# A nanobody against the flavoprotein WrbA

On WrbA, a flavoprotein from Enterobacteriaceae, this nanobody covers a proline-rich loop and parts of the helices around it.

Target sequence: MTKVLVLYYSMYGHIETMARAVAEGASKVDGAEVVVKRVPETMPPQLFEKAGGKTQTAPVAIPQELADYDAIIFGTPTRFGNMSGQMRTFLDQTGGLWASGALYGKLASVFSSTGTGGGQEQTITSTWTTLALIKGNMSQVWQLNLMANLQQEDTHANSRSESSSRR

Starting nanobody: QVQLQESGGGLEQPGGSLRLSCATSGVDLDRYWMGWYRQAPGKQRELVATFAPGGEIIYADFVEGRFTISRDNAKNTVYLQMNGLRPEDTAVYYCHAYLYDYTRGENGEYWGQGTQVTVSS

Predicted complex (target, then binder):
């Protein structure tokens, strides 16, 4: 039984929608147990609501639980070609796991989207660089470039991402 | 234990100035969302100004450059300098501190008791 976490941050629901689609696809793999969780929102609730943030029902992950999964699929919106601040802050809380080697040998993959249809590839690459170079020894899995992102259909994106096999 | 104490409210004329202070204890000003909200009679509480963790400042649109938030970490105090006061600024002003606690998996949200600001029409 392979335990897979789809861990995402979403403010407006776009990455949430992609995370559900990724989890649905991953669940079709025999012997996979897939869990969807979100990183915590760090913004005060009143400010989040005023900014138009979407209420979400996925459970909030605790940084320590990442050690309980065999594979983690990270989803983040882009912020100027980088992961969201909420995702970065969550990953910063995993320093003890990285230092102890508790994440060694686990598989990682990344997906992203933008509201403008740009910067997704750069965000995926920079997120992977952070995971691989700063946080230690997770085995690299090439990005899942799943483009079930509805906003790219509105922003001139003409190619669609292909799903990848699970490892 | 987090404690927040506001002071500096009062009565002013339109165009006047007030400086609000929020003395804090149990708060790391660099790690908390920390700032000011207000509530006018019959209205919902709304953001005025806040520091984000890391020091970025966010102002509500209605501030229009009239208010300045600042802090003194050595004194554990956050300030709101209010210039160009208008009758619509009449409200109770609350100091607010907020932090997501990753260890407990829950929010820490704290409010002061509020200080009244009244701008005569």
């Amino acid at each position: 039984m392979t335990k897979v976490l789809v861990l995402y941050y979403s403010m407006y629901g776009h990455i949430e929608t992609m995370a559900r689609a990724v989890a649905e696809g991953a669940s079709k793999v025999d012997g996979a147990e897939v869990v969807v969780k979100r990183v915590p929102e760090t913004m005060p609730p009143q400010l989040f609501e005023k900014a138009g943030g979407k209420t979400q029902t996925a459970p909030v992950a605790i940084p320590q639980e990442l050690a309980d999964y065999d594979a983690i699929i990270f989803g983040t919106p882009t912020r100027f070609g980088n992961m969201s601040g909420q995702m970065r802050t969550f990953l910063d809380q995993t320093g003890g796991l990285w230092a102890s080697g508790a994440l060694y040998g686990k598989l990682a993959s990344v997906f992203s989207s933008t509201g403008t249809g740009g910067g997704q590839e750069q965000t995926i690459t920079s997120t992977w660089t952070t995971l691989a170079l700063i946080k230690g020894n997770m085995s690299q899995v090439w990005q899942l470039n799943l483009m079930a992102n509805l906003q790219q259909e509105d922003t001139h994106a003409n190619s669609r991402s292909e799903s990848s096999s699970r490892r | 234990q987090v404690q927040l104490q506001e002071s500096g409210g009062g009565l002013e004329q339109p165009g006047g100035s007030l400086r609000l202070s929020c003395a804090t204890s149990g708060v790391d000003l660099d790690r908390y969302w920390m700032g000011w909200y207000r509530q006018a009679p019959g209205k919902q509480r709304e953001l005025v100004a806040t520091f984000a963790p890391g020091g970025e400042i966010i102002y509500a649109d209605f501030v229009e450059g009239r208010f300045t938030i600042s802090r003194d970490n050595a004194k554990n105090t956050v300030y709101l300098q209010m210039n160009g006061l208008r009758p619509e600024d009449t409200a109770v002003y609350y100091c607010h501190a907020y932090l997501y606690d990753y260890t407990r998996g829950e929010n820490g949200e704290y409010w002061g008791q509020g200080t009244q600001v009244t701008v005569s029409s």

All structures and binding effects here are model predictions, not experimental findings. Numbering is sequential along each chain. Each mutant is built from, and compared with, the best design so far, called the reference.

## CDR3 and the proline-rich loop

Q: How would you characterise binding after changing the binder's Tyr98 to Thr, Tyr102 to Leu and Glu109 to Ser?

A: Predicted binding is greatly impaired. In the reference's CDR3, Tyr98 lies against target Met43, Pro44 and Pro45, while Tyr102 meets target Pro40, Pro63, Thr89, Phe90 and Gln93. Binder Glu109 has no steady partner. Losing two rings probably matters, but the replacements cannot be separated.

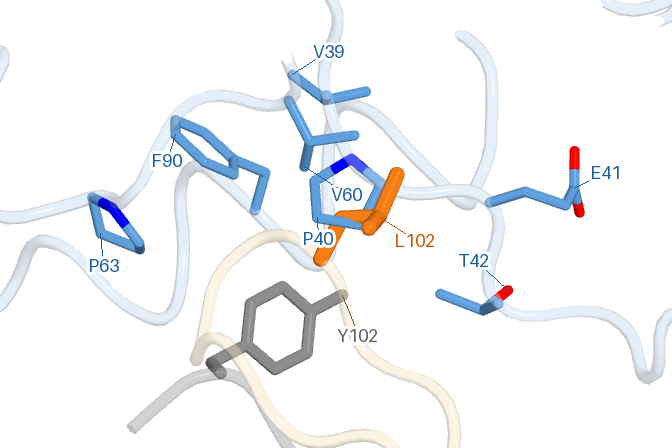
Tyr102 to Leu, overlaid on the reference pose, with the old side chain gray, the new orange, and target residues including Pro40, Pro63 and Phe90 blue. These views use one predicted model apiece and draw its polar contacts as dashes; the description keeps to bonds found in a majority of the models.

Q: True or false: with Glu106 to Gly, the nanobody no longer binds as well as the reference.

A: False; it is predicted to bind better, and becomes the reference. Neither residue at this CDR3 position steadily touches WrbA, so contacts do not explain the gain. Glycine may let the loop bend more comfortably.

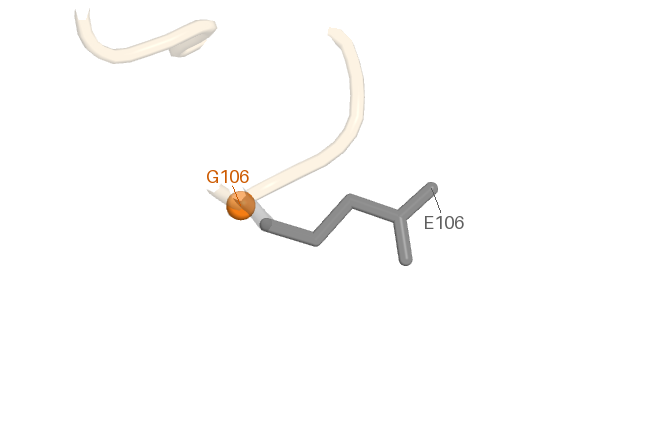
Glu106 to Gly, with no target residue close enough to draw.

Q: So if I introduce Leu29 to Phe, Asn107 to Tyr and Glu109 to Asn, does binding go down?

A: No, predicted binding goes up, and all three are kept. Binder Asn107 only grazes target Pro45, whereas Tyr107 rests on target Glu41 and hydrogen-bonds to its backbone, a plausible source of the gain. Binder position 109 loses a faint touch on target Gln46, and CDR1 position 29 has no steady contact either way.

Elsewhere, the backbone of binder Leu47 gains a hydrogen bond to target Gln46, binder Ile58 meets target Leu47, and binder His96 leaves target Pro44.

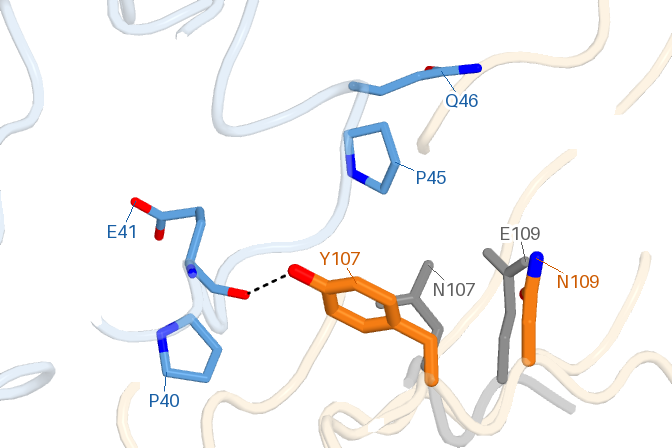
Asn107 to Tyr and Glu109 to Asn, with target Pro40, Glu41, Pro45 and Gln46.

Q: Would a mutant with Trp33 to Ile, Tyr98 to Thr and Tyr102 to Asn bind less well?

A: Yes, far less well in the model, which cannot place it reliably. Trp33, in CDR1, covers target Met43, Pro44 and Leu47 and hydrogen-bonds to the backbone of target Thr42. Removing it with both tyrosines probably strips away much of the packing against the prolines.

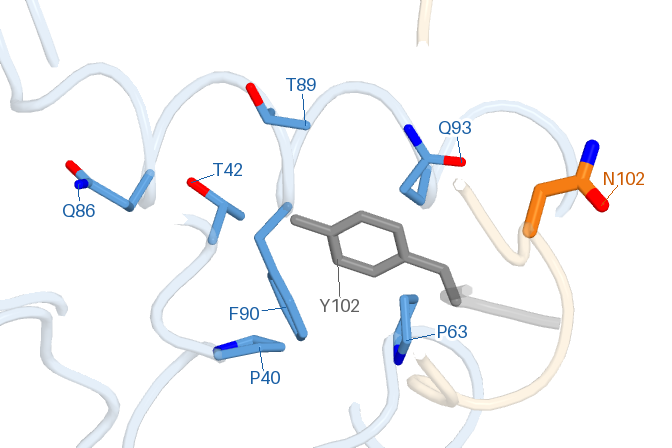
Tyr102 to Asn, overlaid on the reference pose near target Pro40, Pro63 and Phe90.

Q: How would you characterise binding with Tyr59 to Gln and Tyr102 to Ile?

A: Computed binding is severely impaired. Tyr59, in CDR2, has no steady contact here, so suspicion falls on the binder's Tyr102. A branched isoleucine may not span the space between target Pro40, Pro63 and Phe90 as the ring does.

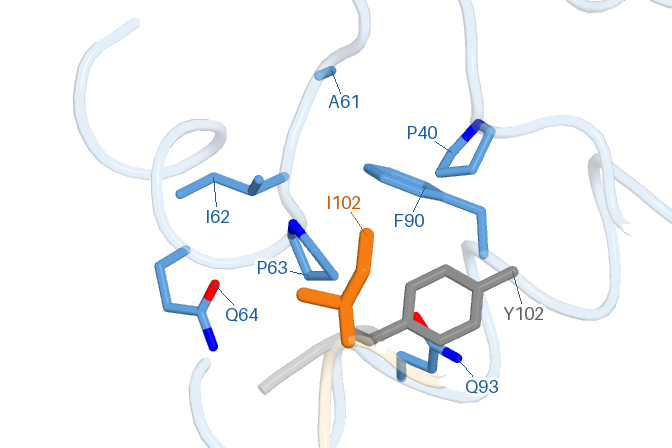
Tyr102 to Ile, with target Pro40, Pro63 and Phe90.

Q: True or false: with Tyr98 to Ser alone, the nanobody no longer binds as well.

A: True, it is predicted to bind much less well. The reference's tyrosine lies against target Pro44 and Pro45. Aromatic faces pair well with proline rings, and serine is probably too small to substitute.

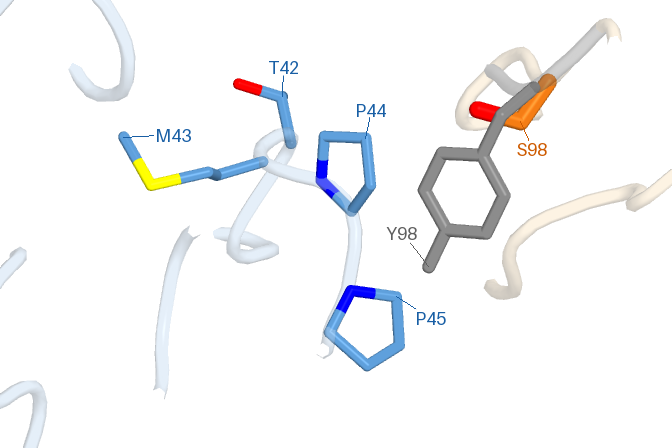
Tyr98 to Ser, overlaid on the reference pose beside target Pro44 and Pro45.

## Around the target's Leu47

Q: So if I introduce Ile58 to Tyr and Gly105 to Asn, does binding drop?

A: No, modelled binding rises, and this mutant becomes the reference. In CDR2, Tyr58 keeps isoleucine's contact with target Leu47, perhaps over a broader surface. In CDR3, Asn105 reaches target Ile62, where glycine has no steady partner. Either replacement could be responsible.

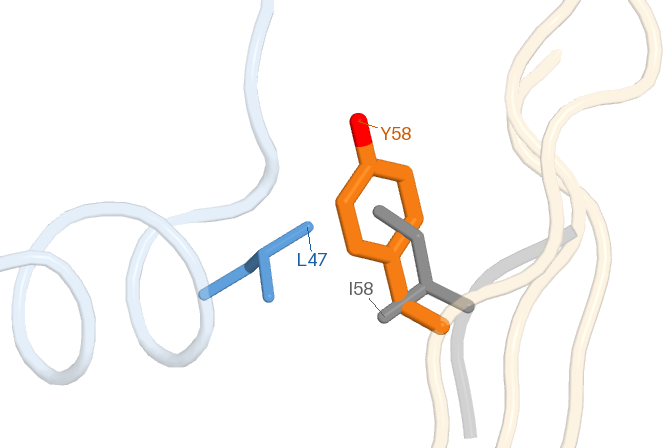
Ile58 to Tyr, beside target Leu47.

Q: Would a mutant with Tyr58 to Glu and Tyr98 to Thr bind less well?

A: Yes, much less well, by prediction. A charged glutamate seems a poor neighbour for the target's nonpolar Leu47, and threonine offers no ring to target Pro44 and Pro45. Both may contribute.

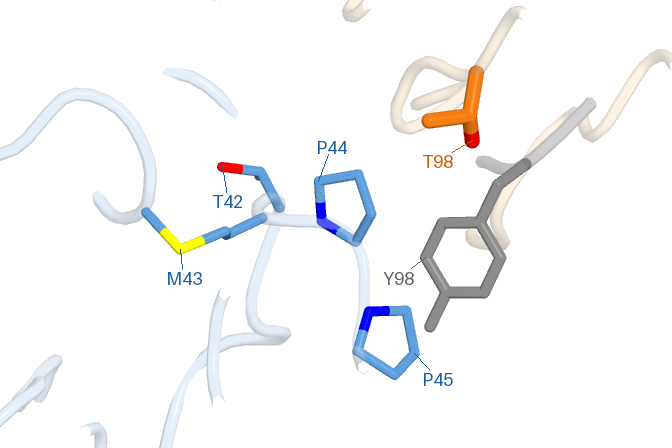
Tyr98 to Thr, with target Thr42 through Pro45.

Q: How would you characterise binding with Tyr58 to Phe?

A: Predicted binding is essentially unchanged, and the reference keeps Tyr58. Both rings sit against target Leu47, suggesting that the hydroxyl adds little here.

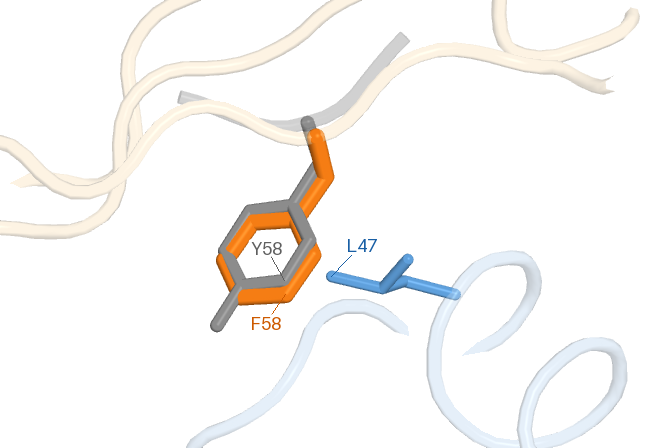
Tyr58 to Phe, beside target Leu47.

Q: True or false: with Trp33 to Gln, the nanobody no longer matches the reference.

A: True; expected binding is far weaker. Glutamine could in principle donate a hydrogen bond to the backbone of target Thr42, but it lacks the broad indole that covers target Met43, Pro44 and Leu47. A donor alone appears insufficient.

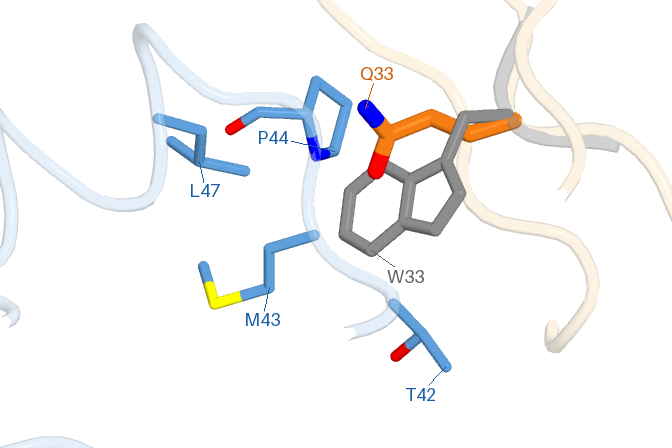
Trp33 to Gln, overlaid on the reference pose with target Thr42, Met43, Pro44 and Leu47.

## Around the target's Pro40 and Glu41

Q: So if I introduce Tyr100 to Phe and Tyr107 to His, does binding go down?

A: Yes, predicted binding drops sharply. Tyr100, in CDR3, leans on target Pro40, and phenylalanine keeps its ring but not its hydroxyl. Histidine may be too short to reproduce the bond from binder Tyr107 to the backbone of target Glu41. Either loss could matter.

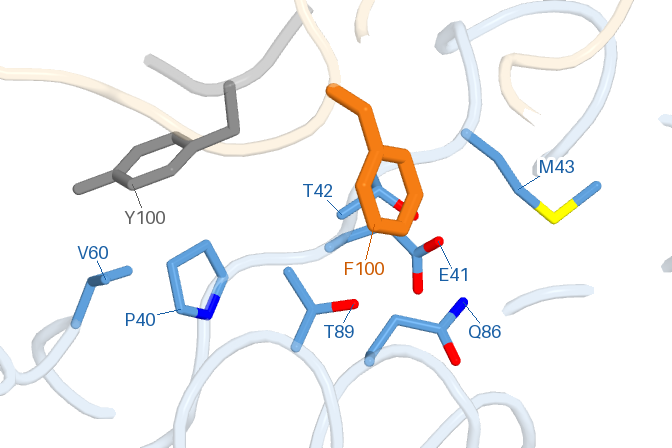
Tyr100 to Phe, overlaid on the reference pose near target Pro40, Glu41 and Val60.

Q: Would a mutant with Tyr102 to Trp and Asn105 to Val bind less well?

A: Yes, far less well in the model. Tryptophan may be too bulky among target Pro40, Pro63 and Phe90, while valine alters the residue that meets target Ile62. Keeping position 102 aromatic does not suffice in this pairing.

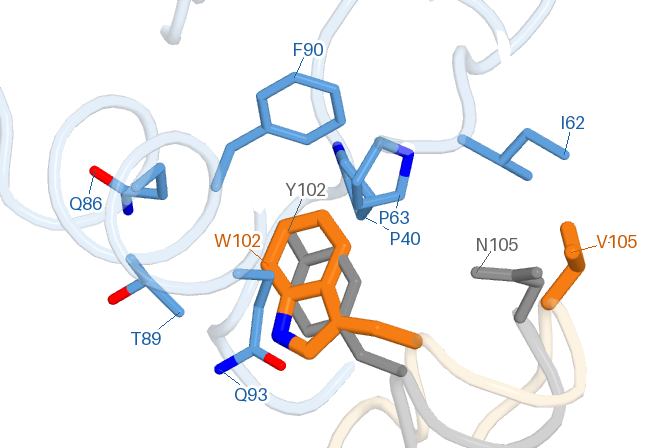
Tyr102 to Trp and Asn105 to Val, with target Pro40, Ile62, Pro63 and Phe90.

Q: How would you characterise binding with Tyr58 to Gln and Tyr100 to Phe?

A: Computed binding is heavily impaired. A polar amide replaces the ring against target Leu47, and the ring beside target Pro40 loses its hydroxyl. Both mutants carrying Phe100 fare poorly, which hints at a role for that hydroxyl, though the contacts reveal none.

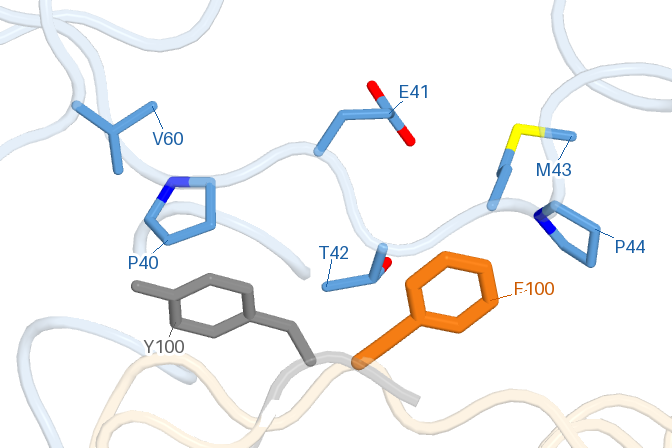
Tyr100 to Phe, overlaid on the reference pose beside target Pro40 through Pro44.

Q: True or false: with Tyr98 to Ile, Tyr100 to Ser and Tyr102 to Lys, the nanobody no longer binds as well.

A: True, predicted binding is far poorer, with no dependable bound arrangement. Three rings that meet target Pro40, Pro44, Pro45 and Pro63 disappear together, and lysine may bring a charge into largely nonpolar surroundings.

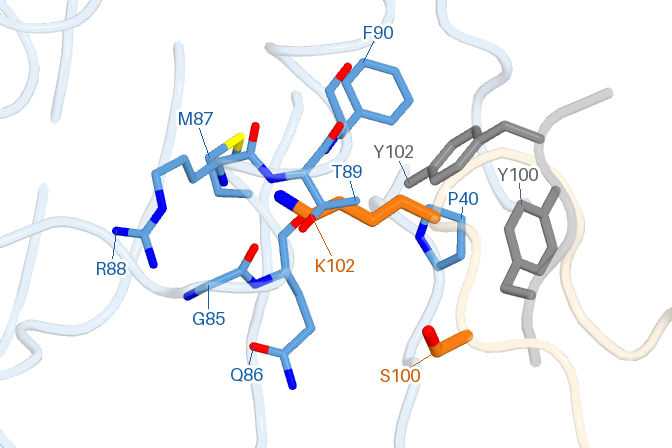
Tyr102 to Lys and Tyr100 to Ser, overlaid on the reference pose near target Pro40, Thr89 and Phe90.

## Along the target from Pro40 to Leu47

Q: So if I introduce Thr50 to Ile and Tyr98 to Phe, does binding fall?

A: Yes, modelled binding falls steeply. Thr50, in CDR2, only brushes target Leu47, and phenylalanine retains a ring for target Pro44 and Pro45, so the contacts offer no clear explanation. Crowding by isoleucine and loss of the tyrosine hydroxyl are both possibilities.

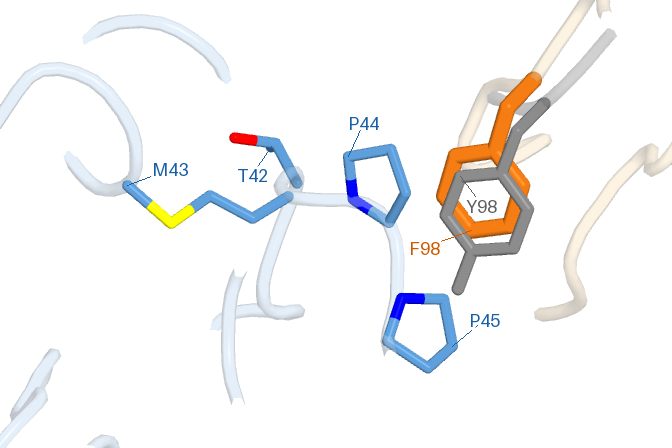
Tyr98 to Phe, with target Thr42 through Pro45.

Q: Would the mutant with only Tyr98 to Ile bind less well?

A: Yes, it is expected to bind far less well. Nonpolar isoleucine suffers just as polar serine does, suggesting that target Pro44 and Pro45 favor tyrosine's flat shape and reach over mere greasiness.

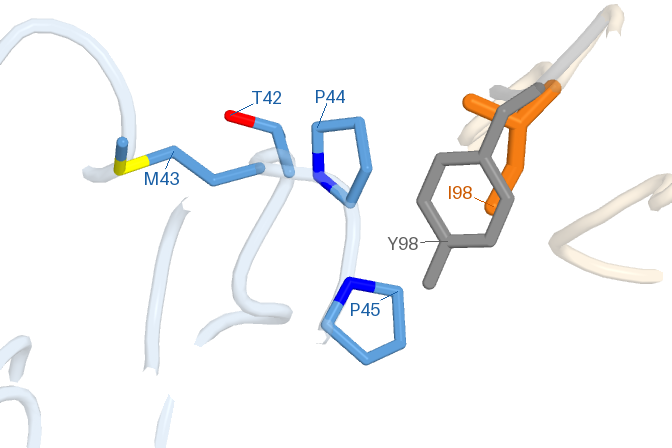
Tyr98 to Ile, overlaid on the reference pose beside target Pro44 and Pro45.

Q: How would you characterise binding with Tyr100 to His?

A: Predicted binding is greatly impaired. Histidine's ring is smaller and more polar, and probably cannot reproduce the way tyrosine rests on target Pro40.

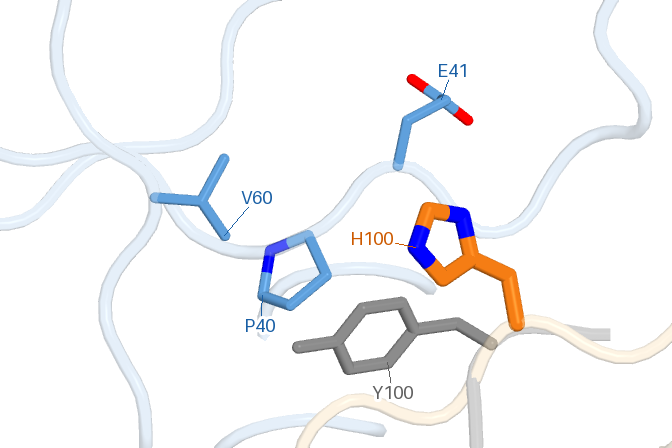
Tyr100 to His, with target Pro40, Glu41 and Val60.

Q: True or false: with Trp33 to Leu, the nanobody no longer binds as well as the reference.

A: True, computed binding is much weaker. Leucine's side chain cannot hydrogen-bond to target Thr42 and offers less surface to target Met43, Pro44 and Leu47. Together with the glutamine result, this suggests that the site favors the whole indole.

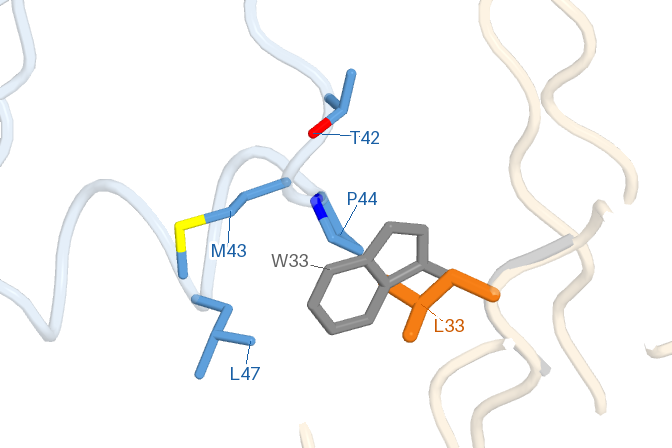
Trp33 to Leu, overlaid on the reference pose with target Thr42, Met43, Pro44 and Leu47.

## The whole interface

The best design, predicted to bind far better than the start, carries Leu29 to Phe, Ile58 to Tyr, Gly105 to Asn, Glu106 to Gly, Asn107 to Tyr and Glu109 to Asn.

Final sequence: QVQLQESGGGLEQPGGSLRLSCATSGVDFDRYWMGWYRQAPGKQRELVATFAPGGEIYYADFVEGRFTISRDNAKNTVYLQMNGLRPEDTAVYYCHAYLYDYTRNGYGNYWGQGTQVTVSS

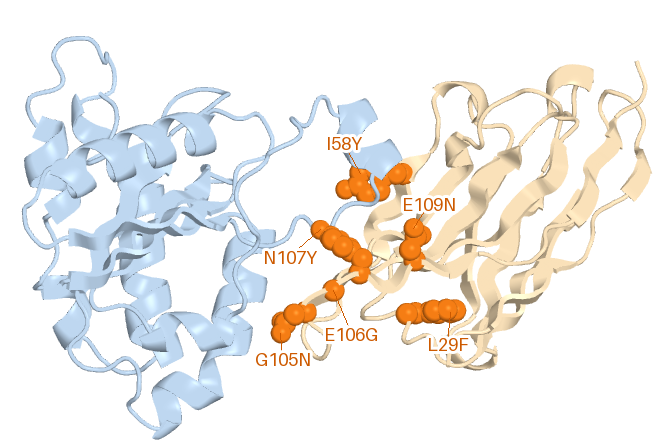
The final complex, with the target pale blue, the binder pale orange and side chains that differ from the start as orange spheres.

The predictions favor aromatic binder residues over WrbA's prolines: Trp33 on target Met43 and Pro44, Tyr98 on target Pro44 and Pro45, Tyr100 on target Pro40, and Tyr102 among target Pro40, Pro63 and Phe90. Single replacements support the first three, while the case for Tyr102 rests on combined ones.

Around this core, they favor tyrosine or phenylalanine at binder position 58 and glycine at 106. Tyr107 on target Glu41 and Asn105 on target Ile62 belong to favorable combinations. In the final model, the backbones of binder Arg45 and Leu47 also hydrogen-bond to target Gln46, and target Lys50 forms a hydrogen bond with binder Tyr59's backbone and a salt bridge with binder Asp61.

The thing to avoid is trading the core rings for smaller polar or aliphatic side chains. Even aromatic substitutes there, mostly tried alongside other replacements, come with much weaker predicted binding.